# Side-chain changes in a nanobody against a PemK/MazF family toxin

The target is a type II toxin-antitoxin system PemK/MazF family toxin from Actinomycetes.

Target sequence: MTEIRPWQVWKVWFPYREDPTQGKYRRVIIKEVQSNDCVVIYVTSKIKKNWFPDFVLLKDWGDEGFECASAARCRRLLKIPKTALRDYQGELSPYDRLELQMRYQL

Starting nanobody (VHH): QLQLVESGGGLVQAGGSMRLSCAASGFTDDDDVGWHRQAPGKQRELVAKIFRTDTYYDDSVKGRFTISRDNTKNTVYLQMNSLKVEDTAVYYCAIVLPGSRDDEYYWGQGTQVTVSS

The site combines strands and loops and is rich in basic residues, including target R17, R26, K46, R73, R75 and R76, alongside the aromatic Y16 and F52. All three CDRs of the starting binder touch it. Residues are numbered sequentially along each chain, without an antibody numbering scheme.

All structures and outcomes here are computed, and none is measured. Each design modifies the best sequence so far, called the working design.

## 1. R52G/R101N

Binder R52 in CDR2 only grazes target L77, while R101 in CDR3 rests on target Y16 and has a backbone hydrogen bond with E18. Changing both is predicted to weaken binding, so the start remains the working design.

The variant cannot be placed reliably on the target. Losing the long arginine against Y16 may matter, but the two changes cannot be separated.

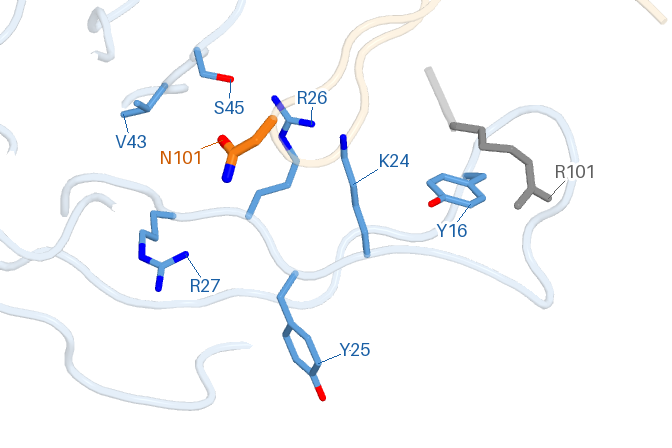
R101N laid onto the earlier pose, with the old side chain gray, the new one orange, and target residues including Y16, K24 and R26 blue. These views use one predicted model apiece and draw its polar contacts as dashes; the text goes by what most predictions agree on, which may be fewer bonds.

## 2. P98F/S100T

In CDR3, binder P98 lies against target R76, and S100 brushes target Y16, E18 and K24. The calculation strongly favors the pair, which enters the working design.

F98 contacts target Y42, R76 and L78, and T100 meets target E18. Binder F98 and G99 both form backbone hydrogen bonds with target R17, which loses its contacts with binder G26 and L97. The phenyl ring probably fills space that proline cannot reach, although threonine may share the credit.

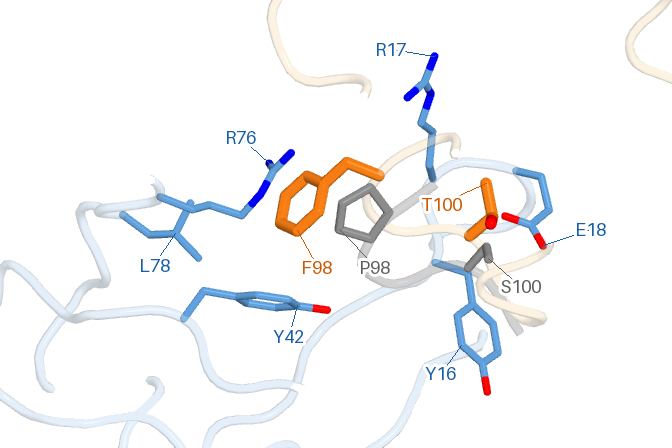
P98F/S100T with target Y16, R17, E18, Y42, R76 and L78.

## 3. D31I

Binder D31 in CDR1 forms a salt bridge with target R17. The predicted effect of isoleucine is strongly negative, and aspartate stays.

No dependable model of the complex emerges. A hydrocarbon side chain cannot pair with arginine's charge, so loss of the salt bridge is the likely cost.

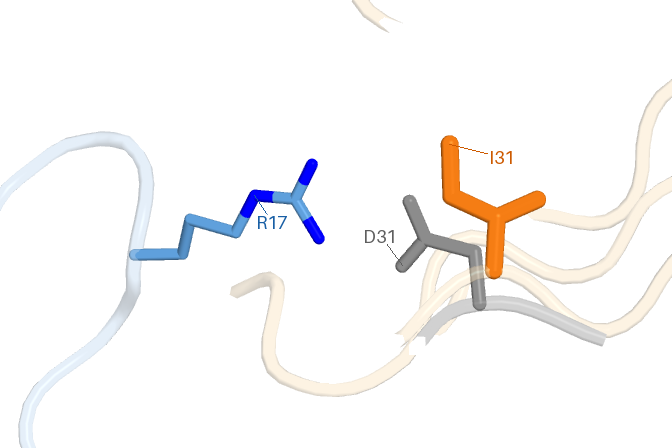
D31I laid onto the earlier pose, with target R17.

## 4. K49F

Binder K49 in CDR2 lies along target W51 and P53 and hydrogen-bonds to the W51 backbone. Phenylalanine is predicted to strengthen binding greatly and is carried forward.

F49 sits against target W51, F52 and P53. Binder L46 also gains contact with W51 and P53, and binder V96 with F52, while binder R52 and D54 lose polar links to target R75. This patch of rings probably suits an aromatic partner better than a charged, flexible one.

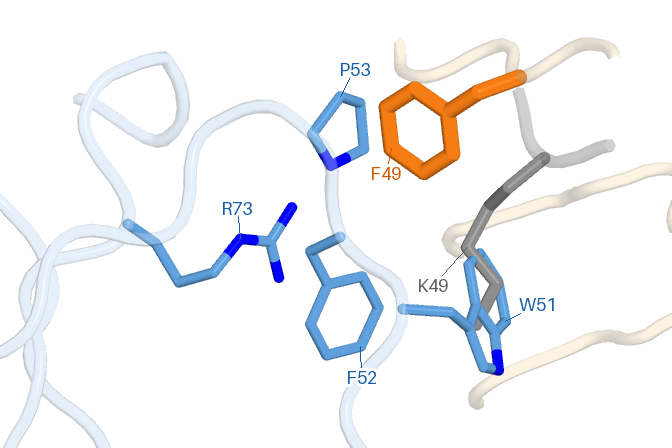
K49F with target W51, F52, P53 and R73.

## 5. V96W

Binder V96 in CDR3 touches target W51 and F52. Tryptophan is computed to be about neutral, so the working design keeps valine.

W96 reaches target Y42, F52 and R76 but not W51, and binder E104 gains a salt bridge with target K46. The larger side chain seems to trade contacts without a net benefit.

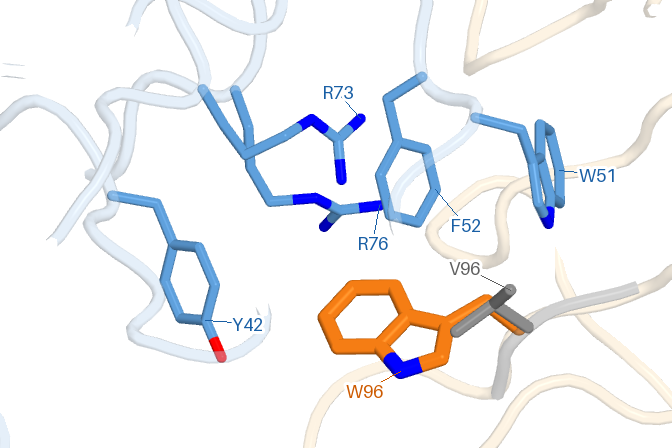
V96W with target Y42, W51, F52, R73 and R76.

## 6. D30Y/D32I

In CDR1, binder D30 has a backbone hydrogen bond with target R76. Binder D32 touches target F52 and forms salt bridges with R73 and R76. The double change is strongly disfavored by the calculation and is dropped.

The resulting pose is too uncertain to read. Removing acidic groups beside these arginines plausibly spoils the charge match, though neither change is tested alone.

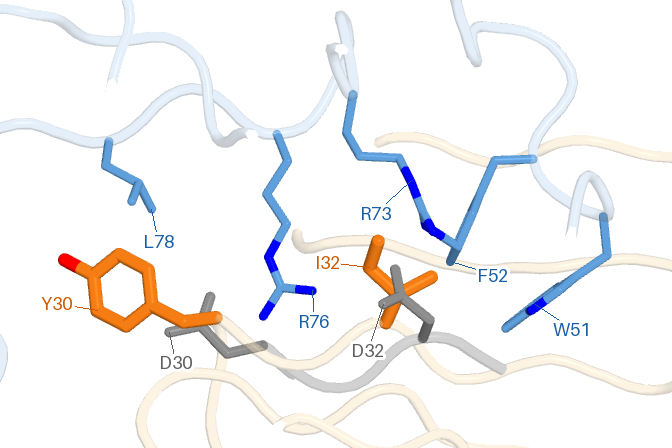
D30Y/D32I with target W51, F52, R73, R76 and L78.

## 7. A94W

Binder A94, at the base of CDR3, contacts target W51. Tryptophan here is computed to be unfavorable, and alanine is retained.

W94 touches both target W51 and F52, but binder F49 and V96 lose W51, and binder L46 loses target P53. The bulky ring appears to displace neighbors that already fit this patch.

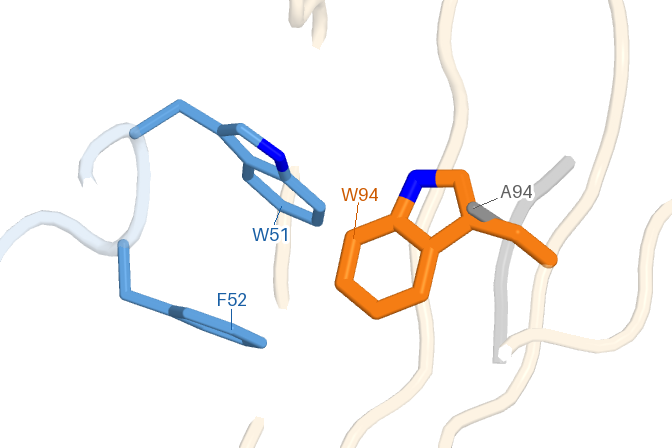
A94W with target W51 and F52.

## 8. F51W/E104W

Binder F51 in CDR2 lies against target R75 and R76, while E104 in CDR3 just reaches target K46. Together the tryptophans are predicted to weaken binding sharply, and neither is kept.

Binder W51 keeps the same arginine partners, and W104 settles against target K46. Elsewhere, binder D32 loses target F52, V96 loses target W51, and F98 loses its hydrogen bond with target R17. Added bulk at either position may shift the binder off these contacts.

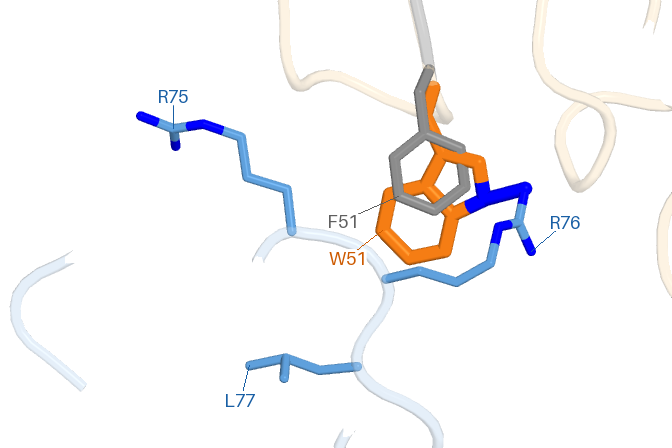
F51W with target R75, R76 and L77.

## 9. I95L

Binder I95 in CDR3 has no consistent contact with the target. Leucine leaves predicted binding essentially unchanged and is not adopted.

L95 likewise finds no stable partner, although binder G26 regains its backbone hydrogen bond with target R17. A conservative swap outside the contact surface probably has little to alter.

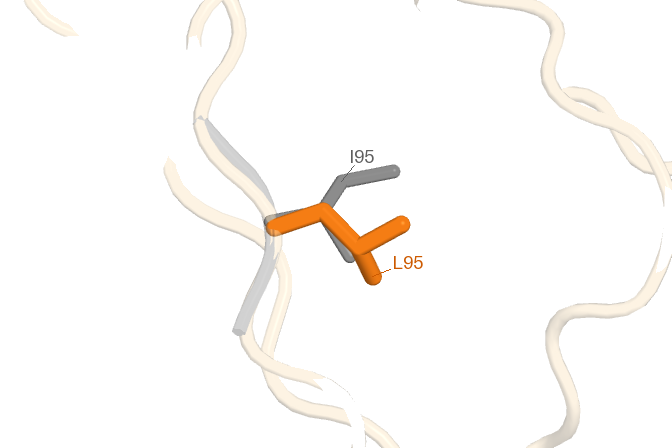
I95L, with no target residue close enough to draw.

## 10. Y105A

Binder Y105 in CDR3 rests on target W51 and F52. The calculation shows no clear preference between alanine and tyrosine, so the working design stands.

A105 only skims target W51. Binder W107 loses that residue, and binder D102 loses a backbone hydrogen bond with target K46. The tyrosine ring seems to contribute little overall despite its contacts.

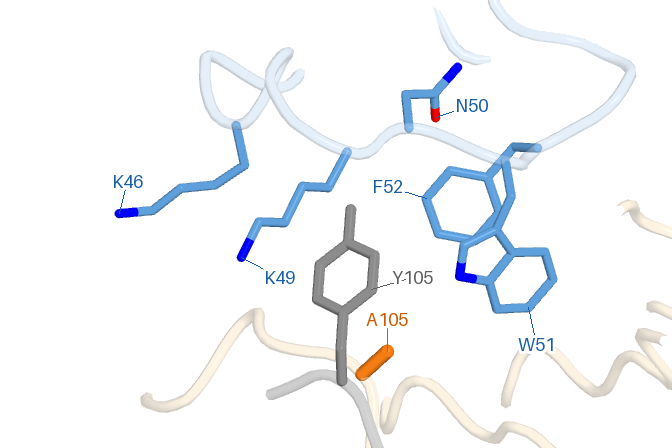
Y105A with target K46, K49, N50, W51 and F52.

## 11. R52A/Y105F

Binder R52 now hydrogen-bonds to the backbone of target L77, close to the like charge of target R76. Binder Y105 contacts target W51 and F52. The predicted effect of the pair is large and negative, and it is set aside.

F105 keeps both aromatic partners, whereas A52 has only a glancing contact with target R76. Binder H36 and L46 lose target W51, and binder D32 loses target F52. Since position 105 tolerates alanine, loss of R52 is the likelier cause, though it is not isolated.

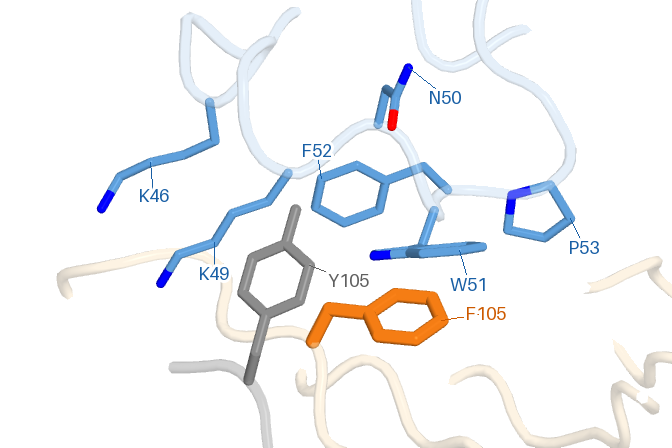
Y105F with target K46, K49, N50, W51, F52 and P53.

## 12. E104D

Binder E104 makes only marginal contact with target K46. Shortening it to aspartate is computed to make little difference, and glutamate stays.

D104 has no persistent target contact. The charge is preserved, and the lost contact was probably too slight to matter.

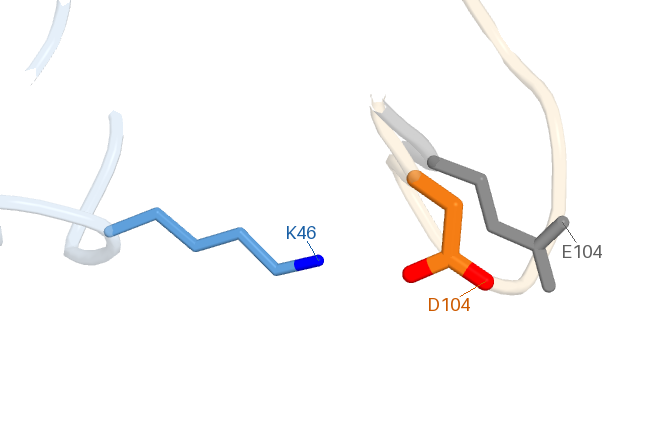
E104D with target K46.

## 13. D31N

Binder D31, paired with target R17, becomes a neutral amide of similar size. The calculation strongly disfavors this change, and it is not carried forward.

N31 only grazes target R17 and R76. Binder D30 gains a salt bridge with R76, while binder D103 loses target K46. Taken with D31I, this suggests that position 31 needs its negative charge, and that shape and polarity are not enough.

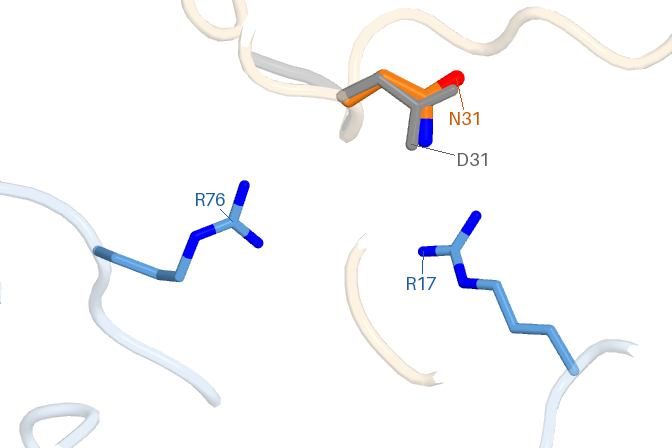
D31N with target R17 and R76.

## 14. V33F/F98D

Binder V33 in CDR1 lightly touches target W51. Binder F98 contacts target Y42, R76 and L78 and has a backbone hydrogen bond with R17. This design is computed to be highly unfavorable and is dropped.

F33 still hardly reaches target W51. D98 keeps the backbone bond and forms a salt bridge with target R76, but gives up Y42 and L78. A charge pair apparently cannot replace the ring's packing, although the bulk of F33 may also contribute.

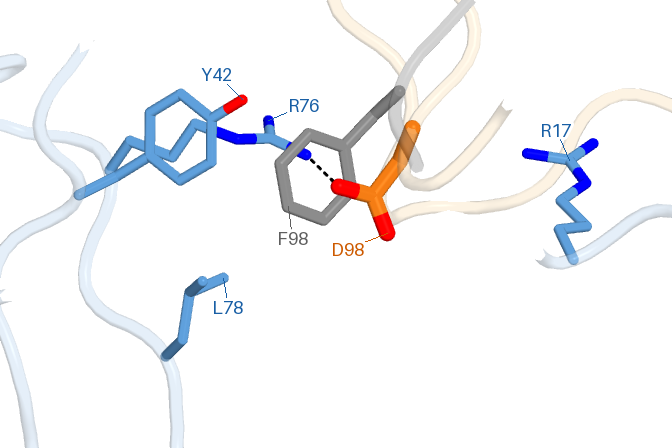
F98D with target R17, Y42, R76 and L78.

## 15. D31E/R52K

Both changes preserve charge: binder D31 pairs with target R17, and binder R52 bonds to the target L77 backbone. Binding is predicted to weaken greatly, so the working design is unchanged.

E31 retains the salt bridge, but K52 has no lasting target contact, and binder F98 loses target L78. Lysine may lack the hydrogen-bonding geometry of arginine, or the longer glutamate may shift CDR1. This design cannot distinguish the two.

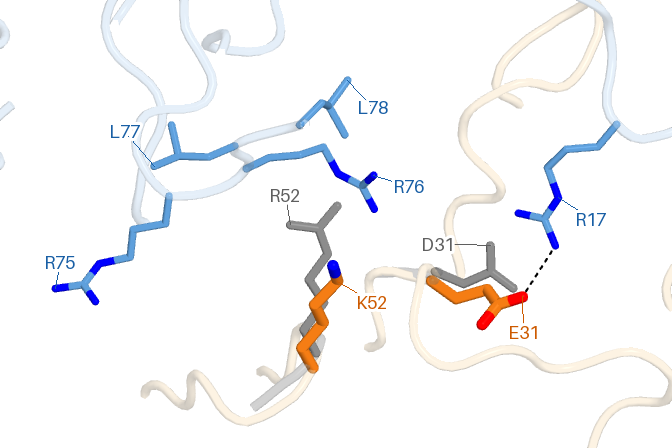
D31E/R52K with target R17, R75, R76, L77 and L78.

## 16. Y105D

Binder Y105, lying against target W51 and F52, becomes aspartate. The predicted effect is positive, and the change joins the working design.

D105 hydrogen-bonds to target W51 and contacts target K49, which binder V96 now also touches. Binder T28 gains a hydrogen bond with target R17, and binder D54 regains its salt bridge with target R75. The same D102 and W107 contacts are lost as with alanine. Because alanine is neutral in effect, the gain probably comes from adding a small acidic hydrogen-bond acceptor near a lysine, beyond simply removing the ring.

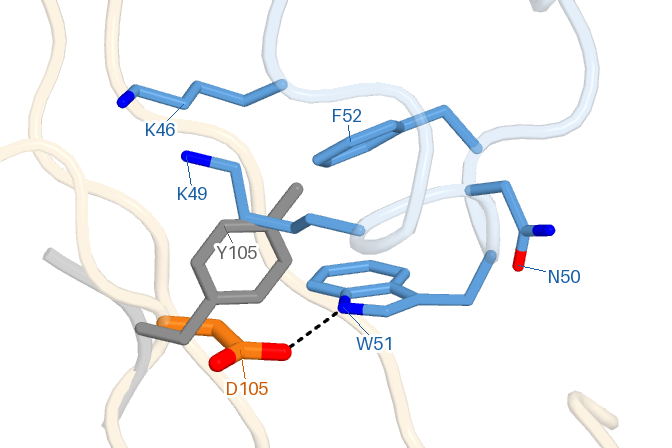
Y105D with target K46, K49, N50, W51 and F52.

## The final design and what the target favors

The best design overall is design 16, carrying K49F/P98F/S100T/Y105D. It is predicted to bind far better than the start, and its interface is modelled with confidence.

Final sequence: QLQLVESGGGLVQAGGSMRLSCAASGFTDDDDVGWHRQAPGKQRELVAFIFRTDTYYDDSVKGRFTISRDNTKNTVYLQMNSLKVEDTAVYYCAIVLFGTRDDEDYWGQGTQVTVSS

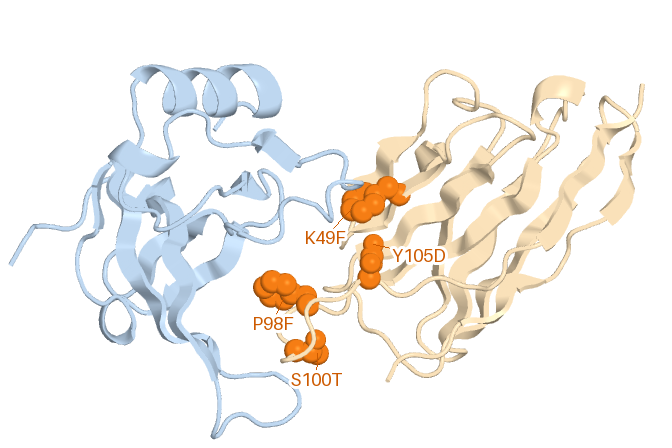
The whole final complex, with the target pale blue, the binder pale orange, and side chains that differ from the start as orange spheres.

The predictions favor acidic binder residues facing the target's arginines: D31 at target R17, and D32 at target R73 and R76. The evidence is clearest at position 31, where both uncharged replacements are strongly disfavored. Aspartate is also preferred at binder position 105, beside target K49 and W51.

They also favor well-fitted aromatic rings. Binder F49 covers target W51, F52 and P53, supported by framework H36 and L46 and the compact A94 and V96. Binder F98, introduced together with T100, spans target Y42, R76 and L78 while the CDR3 backbone bonds to target R17. Binder R52, at the target L77 backbone, appears worth keeping, since every design that replaces it is disfavored, though always alongside another change.

The calculations argue against neutralizing the CDR1 acids, crowding position 94 and, less certainly, trading the ring at 98 for a charge. None of the designs that add tryptophan improves predicted binding, which suggests that a new contact must be weighed against those it displaces.